Student: An arginine juts from a helix at this site, amid leucines and an isoleucine. The target is a polymerase beta nucleotidyltransferase domain-containing protein from the Microgenomates group, and the binder is a nanobody.

Target: MNINIDTKKLQDICETYDISYLGLFGSYAIGQEREDSDVDLLVDFNNTKSLLEKGRVLIELQNLFNREVDLVSRKNIKPSLKPFINNQLITLYGEK

Starting nanobody: QVQLVESGGGLVQAGGSLRLSCAASGYTSSIQIIGWFRQAPGKEREGVAAMTVRRGDTLYADSVKGRFTISRDKGKNTVYLQMDSLKPEDTATYYCAADTSDRFTLPSIHWGQGTQVTVSS

This is the structural model for those sequences.
């Protein structure tokens, strides 16, 4: 994985927005990313977030990674993709 | 101060389409995220679609993905919700909402007055 990010800022974002888990999957997790690849992130929250709050989280994470981010909630993963994603998931914050 | 005015609601048959508009005015440079919420009688207001202003990222509720599209004009002061393949369960008052945060002010959510969408079977 070739992403260099400010881990203290990552922790601050997750604490501010009550994120319980944040994990990397997709091309960046398996080392097949291109320069313009999105960063695929799996997110869980401790409590329900409004669509505006999720938008703010997205802005913060895109600033942190300095790349486009595709933010996916664990509950929204298609069942057929769960084994694939779980097998490649790299934890950035919290516990699986 | 930000002001949001919705338009384009109405009555439509199931399977039909409507396009909602939200005109933003006032201190619009403070808007970080703008989007659409809806509330049916007896239910809680729920997010439908949102867009980050700077990058144009879109977010959708699962119930509307593939059917609704949020977009904006090139002036970025008008935001649209294209609603296709409408279902009776989409019947609600639709509200435009904006999150107006910056590093020196507390987050503030501004709401429009709402526009009624009624989908008949």
């Amino acid at each position: 994985m070739n992403i260099n990010i400010d881990t203290k800022k990552l922790q601050d974002i997750c604490e501010t927005y009550d994120i319980s888990y944040l994990g990397l999957f997709g091309s960046y997790a398996i080392g097949q990313e291109r320069e313009d690849s999105d960063v695929d992130l799996l997110v869980d929250f401790n409590n329900t977030k409004s669509l505006l709050e999720k938008g703010r989280v997205l802005i913060e994470l895109q600033n942190l990674f300095n790349r486009e981010v595709d933010l996916v909630s664990r509950k929204n993963i298609k069942p057929s993709l769960k084994p694939f994603i779980n097998n490649q998931l790299i934890t950035l914050y919290g516990e699986k | 101060q930000v002001q949001l005015v919705e338009s384009g609601g109405g009555l439509v048959q199931a399977g039909g389409s409507l396009r909602l508009s939200c005109a933003a005015s006032g201190y619009t440079s403070s808007i970080q995220i703008i989007g659409w919420f809806r509330q049916a009688p007896g239910k809680e207001r729920e997010g439908v679609a949102a867009m980050t202003v700077r990058r144009g990222d879109t977010l959708y509720a699962d119930s509307v993905k593939g059917r609704f599209t949020i977009s904006r004009d090139k002036g970025k002061n008008t935001v649209y919700l294209q609603m296709d393949s409408l279902k009776p369960e989409d019947t609600a008052t639709y509200y435009c909402a904006a999150d107006t945060s910056d590093r020196f002010t507390l987050p503030s959510i501004h709401w429009g007055q709402g526009t009624q969408v009624t989908v008949s079977s």

How do they meet?

Tutor: Every structure and binding effect here is predicted, and none is measured. Your arginine is target R56, which forms a salt bridge with binder D99 and a hydrogen bond with binder S101. Nearby, target L51, L52, G55, L58 and I59 make a hydrophobic face, bordered by polar Q62 and E68. Numbering is sequential along each chain, with no antibody scheme. Each variant is built on the best design so far, the reference, and compared with it.

Student: What would you expect from the mutation A97N in the binder?

Tutor: Expect weaker binding, likely. In CDR3, A97 only grazes target L52, and with asparagine the binder has no reliable placement. A polar amide may be poorly suited to the space beside that leucine.

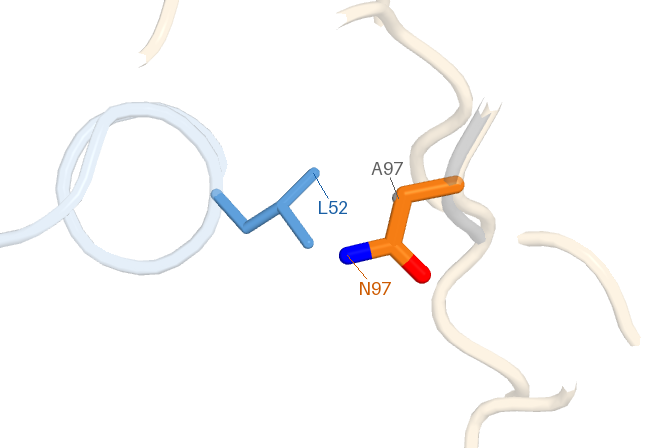
A97N laid onto the reference pose near target L52, with the old side chain gray, the new one orange and the target's residues blue. Here and below, any dashes link polar atoms that lie close in one sampled model; the text goes by what most predictions agree on, which may be fewer bonds.

Student: Is S101Y an upgrade?

Tutor: No, it is predicted to be more of a sidegrade. This CDR3 serine donates or accepts hydrogen bonds through its hydroxyl, here pairing with target R56, whereas tyrosine finds no lasting contact. That bond therefore looks dispensable.

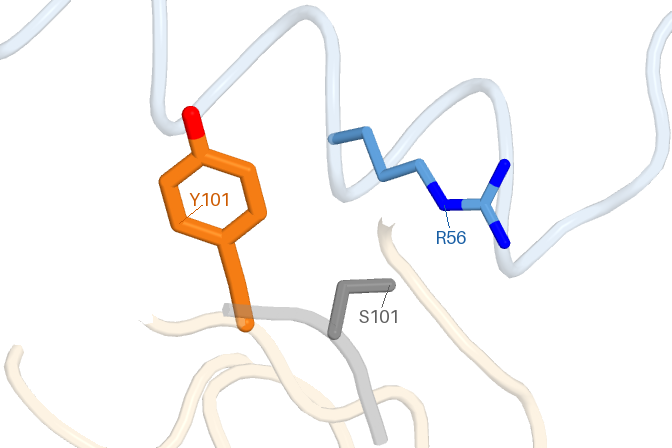
S101Y beside target R56.

Student: After D99V, does the binder hold the target more or less avidly?

Tutor: Less avidly, the prediction suggests. D99 in CDR3 rests against target L52 and pairs with the positive charge of R56. The valine variant yields no dependable complex. Valine could in principle suit a leucine neighbour, but it cannot replace the salt bridge, which probably matters more.

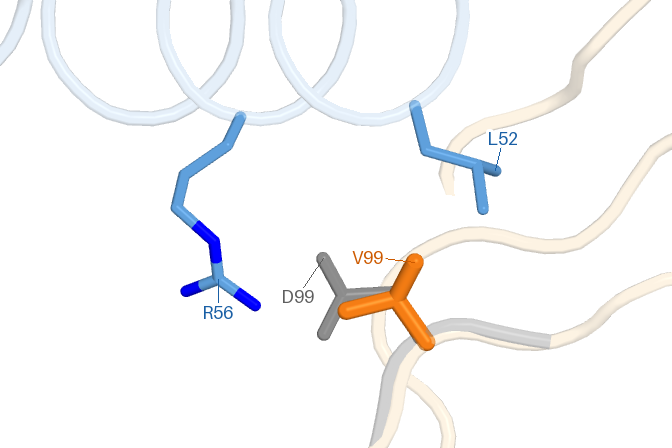
D99V laid onto the reference pose, with target L52 and R56.

Student: Can I order L59G without worrying about losing binding?

Tutor: No, predicted binding drops sharply. Binder L59, in CDR2, lies across target L51, K54 and G55. With glycine, no convincing binding mode emerges. Removing the side chain presumably uncovers that hydrophobic patch, and may loosen the binder's backbone too.

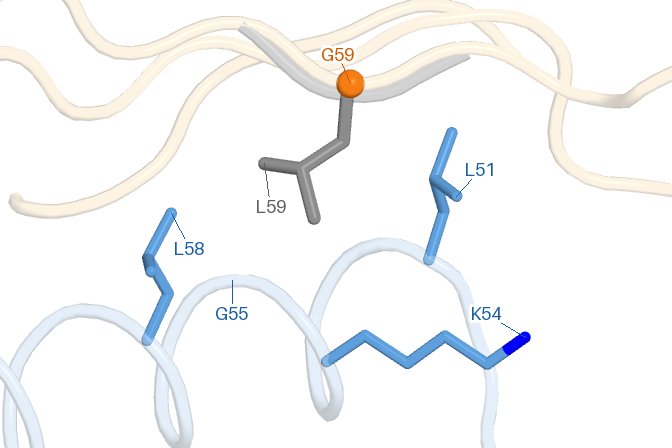
L59G laid onto the reference pose, with target L51, K54, G55 and L58.

Student: Does I33M confer improved recognition of the target?

Tutor: No, modelled recognition worsens greatly. I33 in CDR1 nestles among target L52, G55, R56 and I59, while methionine leaves the binder's position uncertain. Both are hydrophobic, so shape is the likely issue. A glycine leaves a hollow on a helix, and branched isoleucine may fill this one better than a longer, more flexible chain.

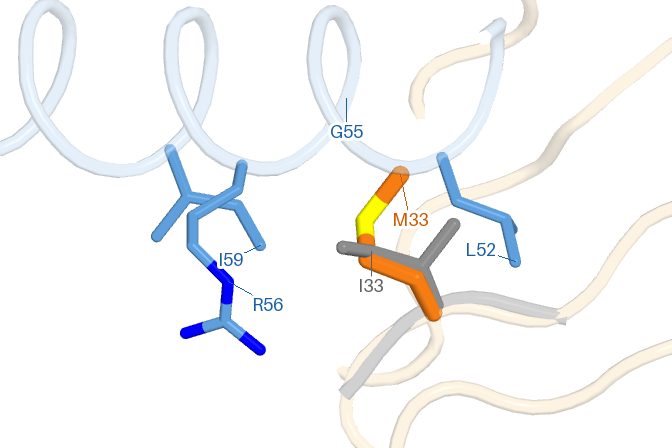
I33M laid onto the reference pose, with target L52, G55, R56 and I59.

Student: What would you expect if D57L were applied?

Tutor: Expect much weaker binding, probably. D57 in CDR2 touches target L58 and hydrogen bonds to Q62, although it sits near the like charge of E68. Leucine removes that repulsion, yet gives no trustworthy pose. I infer that this edge of the site needs a polar partner.

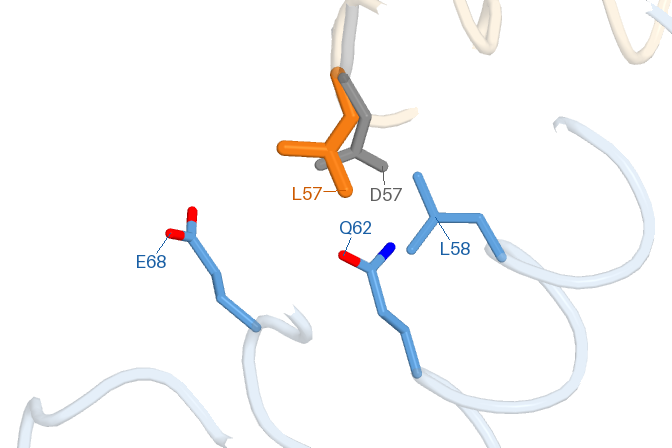
D57L laid onto the reference pose, with target L58, Q62 and E68.

Student: Is T52W an upgrade?

Tutor: No, a large predicted downgrade. The small CDR2 threonine sits against target I59, and with tryptophan the complex is no longer well defined. There is probably too little room for a double ring so close to the helix.

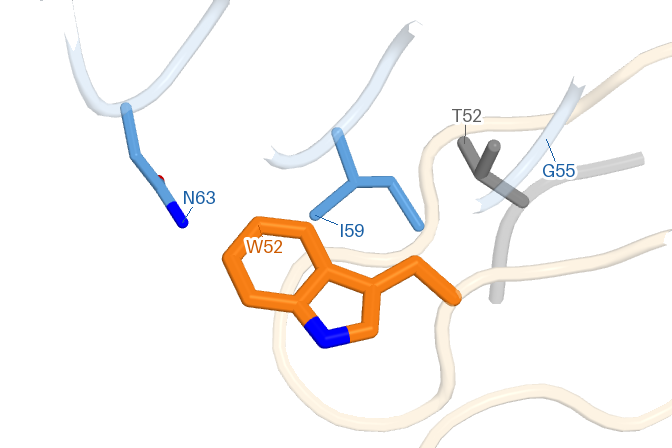
T52W with target G55, I59 and N63.

Student: After S101N, is the target bound more or less avidly?

Tutor: Apparently neither; computed binding looks unchanged. Asparagine gives up serine's hydrogen bond to target R56 and makes no stable contact instead. Binder L59 also slips off target G55. As with tyrosine, position 101 seems tolerant, but offers no gain.

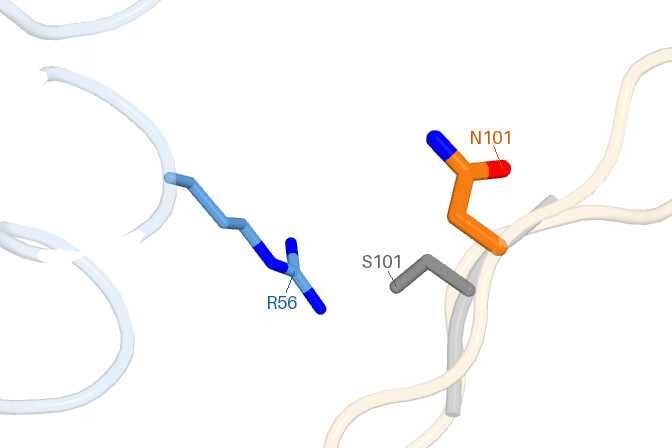
S101N beside target R56.

Student: Can I order S29F without risking binding?

Tutor: Yes, binding is expected to hold steady. Neither serine nor phenylalanine at this CDR1 position keeps in contact with the target, so the added ring presumably has nothing to bury itself against. The starting design is still the reference.

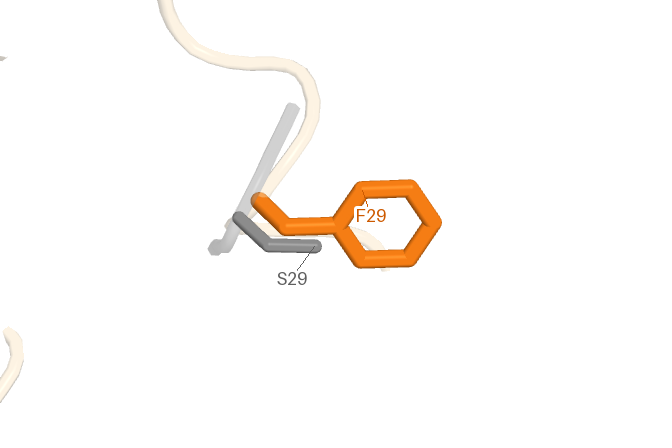
S29F, with no target residue close enough to draw.

Student: Does A97V improve recognition?

Tutor: Yes, predicted recognition improves, and A97V enters the reference. Valine only brushes target L52, just as alanine does, so the contacts don't explain the gain. Given the asparagine result, a little extra nonpolar bulk may suit this spot or support CDR3.

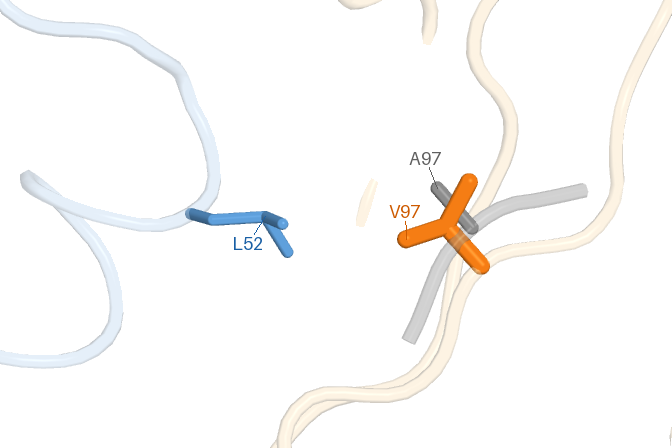
A97V beside target L52.

Student: What would you expect from adding D57N?

Tutor: Expect stronger binding, probably. In the current reference, D57 only leans on target L58. Asparagine keeps that contact and hydrogen bonds to both Q62 and E68. It is about the size of aspartate, but neutral and able to donate hydrogen bonds, which plausibly turns an unfriendly glutamate into a partner. The reference becomes A97V/D57N.

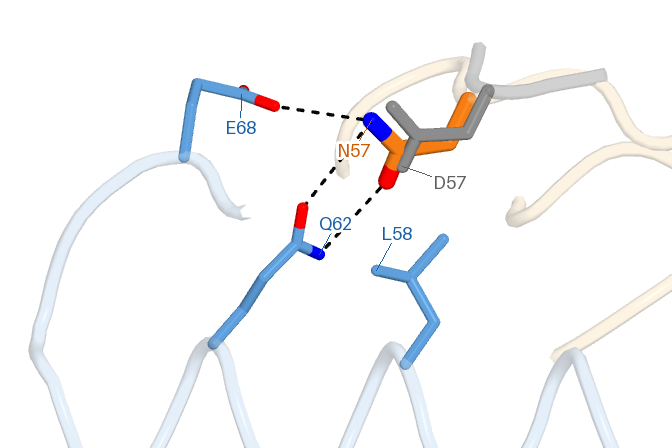
D57N with target L58, Q62 and E68.

Student: Is I33V an upgrade?

Tutor: No, a downgrade in the prediction. Valine retains target L52 and G55 but no longer reaches R56 or I59. Elsewhere, binder T52 picks up target G55 and binder V97 settles against target L52, while binder L59 loses G55. These shifts apparently cannot make up for the shorter side chain, so isoleucine stays.

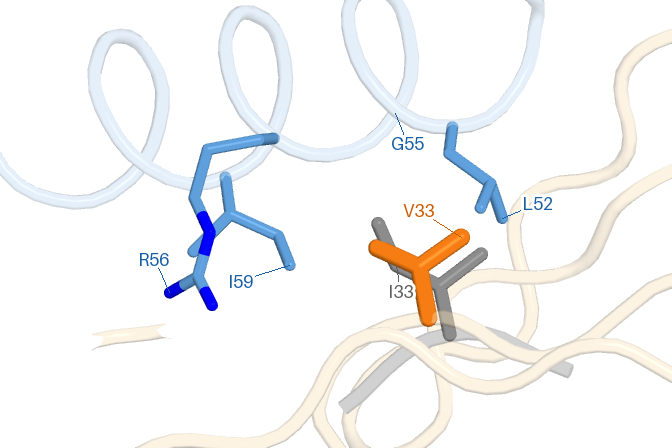
I33V with target L52, G55, R56 and I59.

Student: After N57R, does the binder bind more or less avidly?

Tutor: Far less avidly, as modelled. Arginine keeps the contacts with target L58 and Q62, forms salt bridges with E68 and D70, and hydrogen bonds to the backbone of V69. Binder L59 loses target G55, but overall the contacts don't explain such a drop. Accommodating a long, charged side chain may cost more than its new bonds repay.

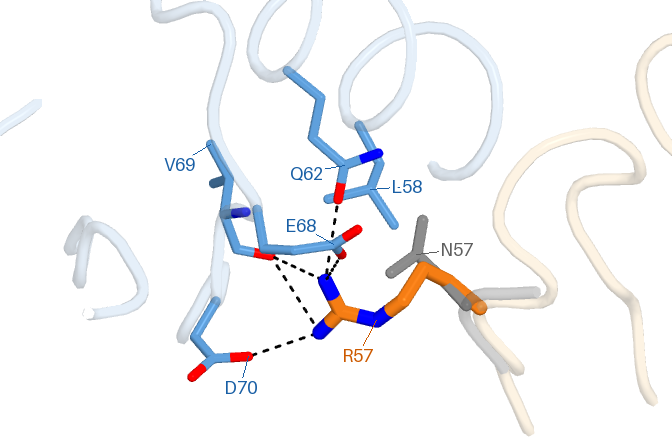
N57R with target L58, Q62, E68, V69 and D70.

Student: Can I order D99F without worrying about binding?

Tutor: No, binding is expected to fall steeply. The reference has its salt bridge from D99 to target R56, while the phenylalanine variant cannot be placed with confidence. An aromatic ring can stack on arginine, but here it seems no substitute for a compact negative charge.

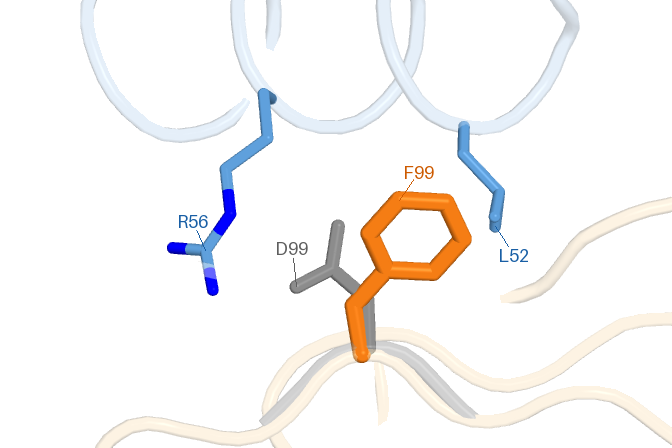
D99F laid onto the reference pose, with target L52 and R56.

Student: Does P107Q confer better recognition?

Tutor: Yes, computed recognition improves, and P107Q is carried forward. The CDR3 proline skims target R56, and glutamine has no persistent target contact. However, binder R103 gains a salt bridge with target E60. The benefit may be indirect, with the loss of a rigid proline letting the loop bring R103 into reach.

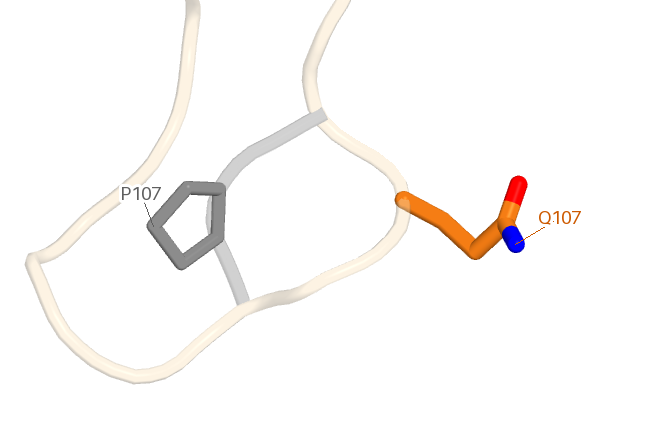
P107Q, with the old binder laid onto the new pose and no target residue close enough to draw.

Student: What would you expect from D99E?

Tutor: Expect far weaker binding, likely. Glutamate keeps the charge that aspartate offers target R56, yet no reliable complex results. Its extra methylene may misplace the carboxylate or crowd the loop. Together with valine and phenylalanine, it suggests that position 99 needs both the charge and the short reach.

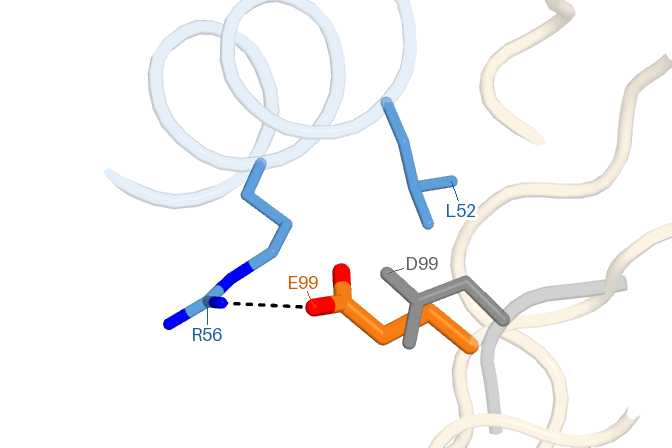
D99E with target L52 and R56.

Student: Which design comes out best overall?

Tutor: D57N/A97V/P107Q, which is predicted to bind far better than the start and has a confidently modelled interface.

Final nanobody: QVQLVESGGGLVQAGGSLRLSCAASGYTSSIQIIGWFRQAPGKEREGVAAMTVRRGNTLYADSVKGRFTISRDKGKNTVYLQMDSLKPEDTATYYCVADTSDRFTLQSIHWGQGTQVTVSS

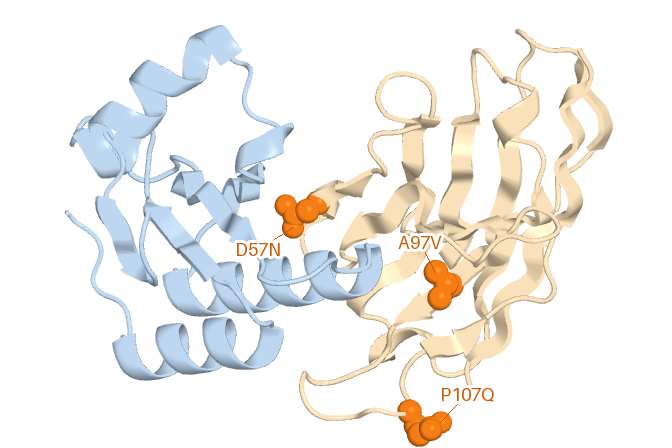
The whole final complex, with the target pale blue, the binder pale orange and the side chains of D57N/A97V/P107Q as orange spheres.

Student: So what does this target want from a binder?

Tutor: The predictions favor a closely fitted hydrophobic core. Binder I33 covers target L52, G55, R56 and I59, binder L59 covers target L51, K54 and G55, and a small T52 meets target I59. Binder F37, V97 and I109 gather around target L52, though F37 and I109 are never varied here.

Around that core, they favor short polar partners: aspartate at binder 99 for target R56, and neutral asparagine at binder 57 for target Q62 and E68. They also prefer glutamine to proline at binder 107, perhaps because binder R103 can then reach target E60. Binder positions 29 and 101 tolerate the mutations tried, without benefit.

They argue against reshaping binder I33, stripping the side chain from L59, putting a bulky ring at 52 or an amide at 97, using leucine or arginine at 57, and replacing D99 even with glutamate. On this target, fit appears to count for more than added bulk or a longer list of contacts.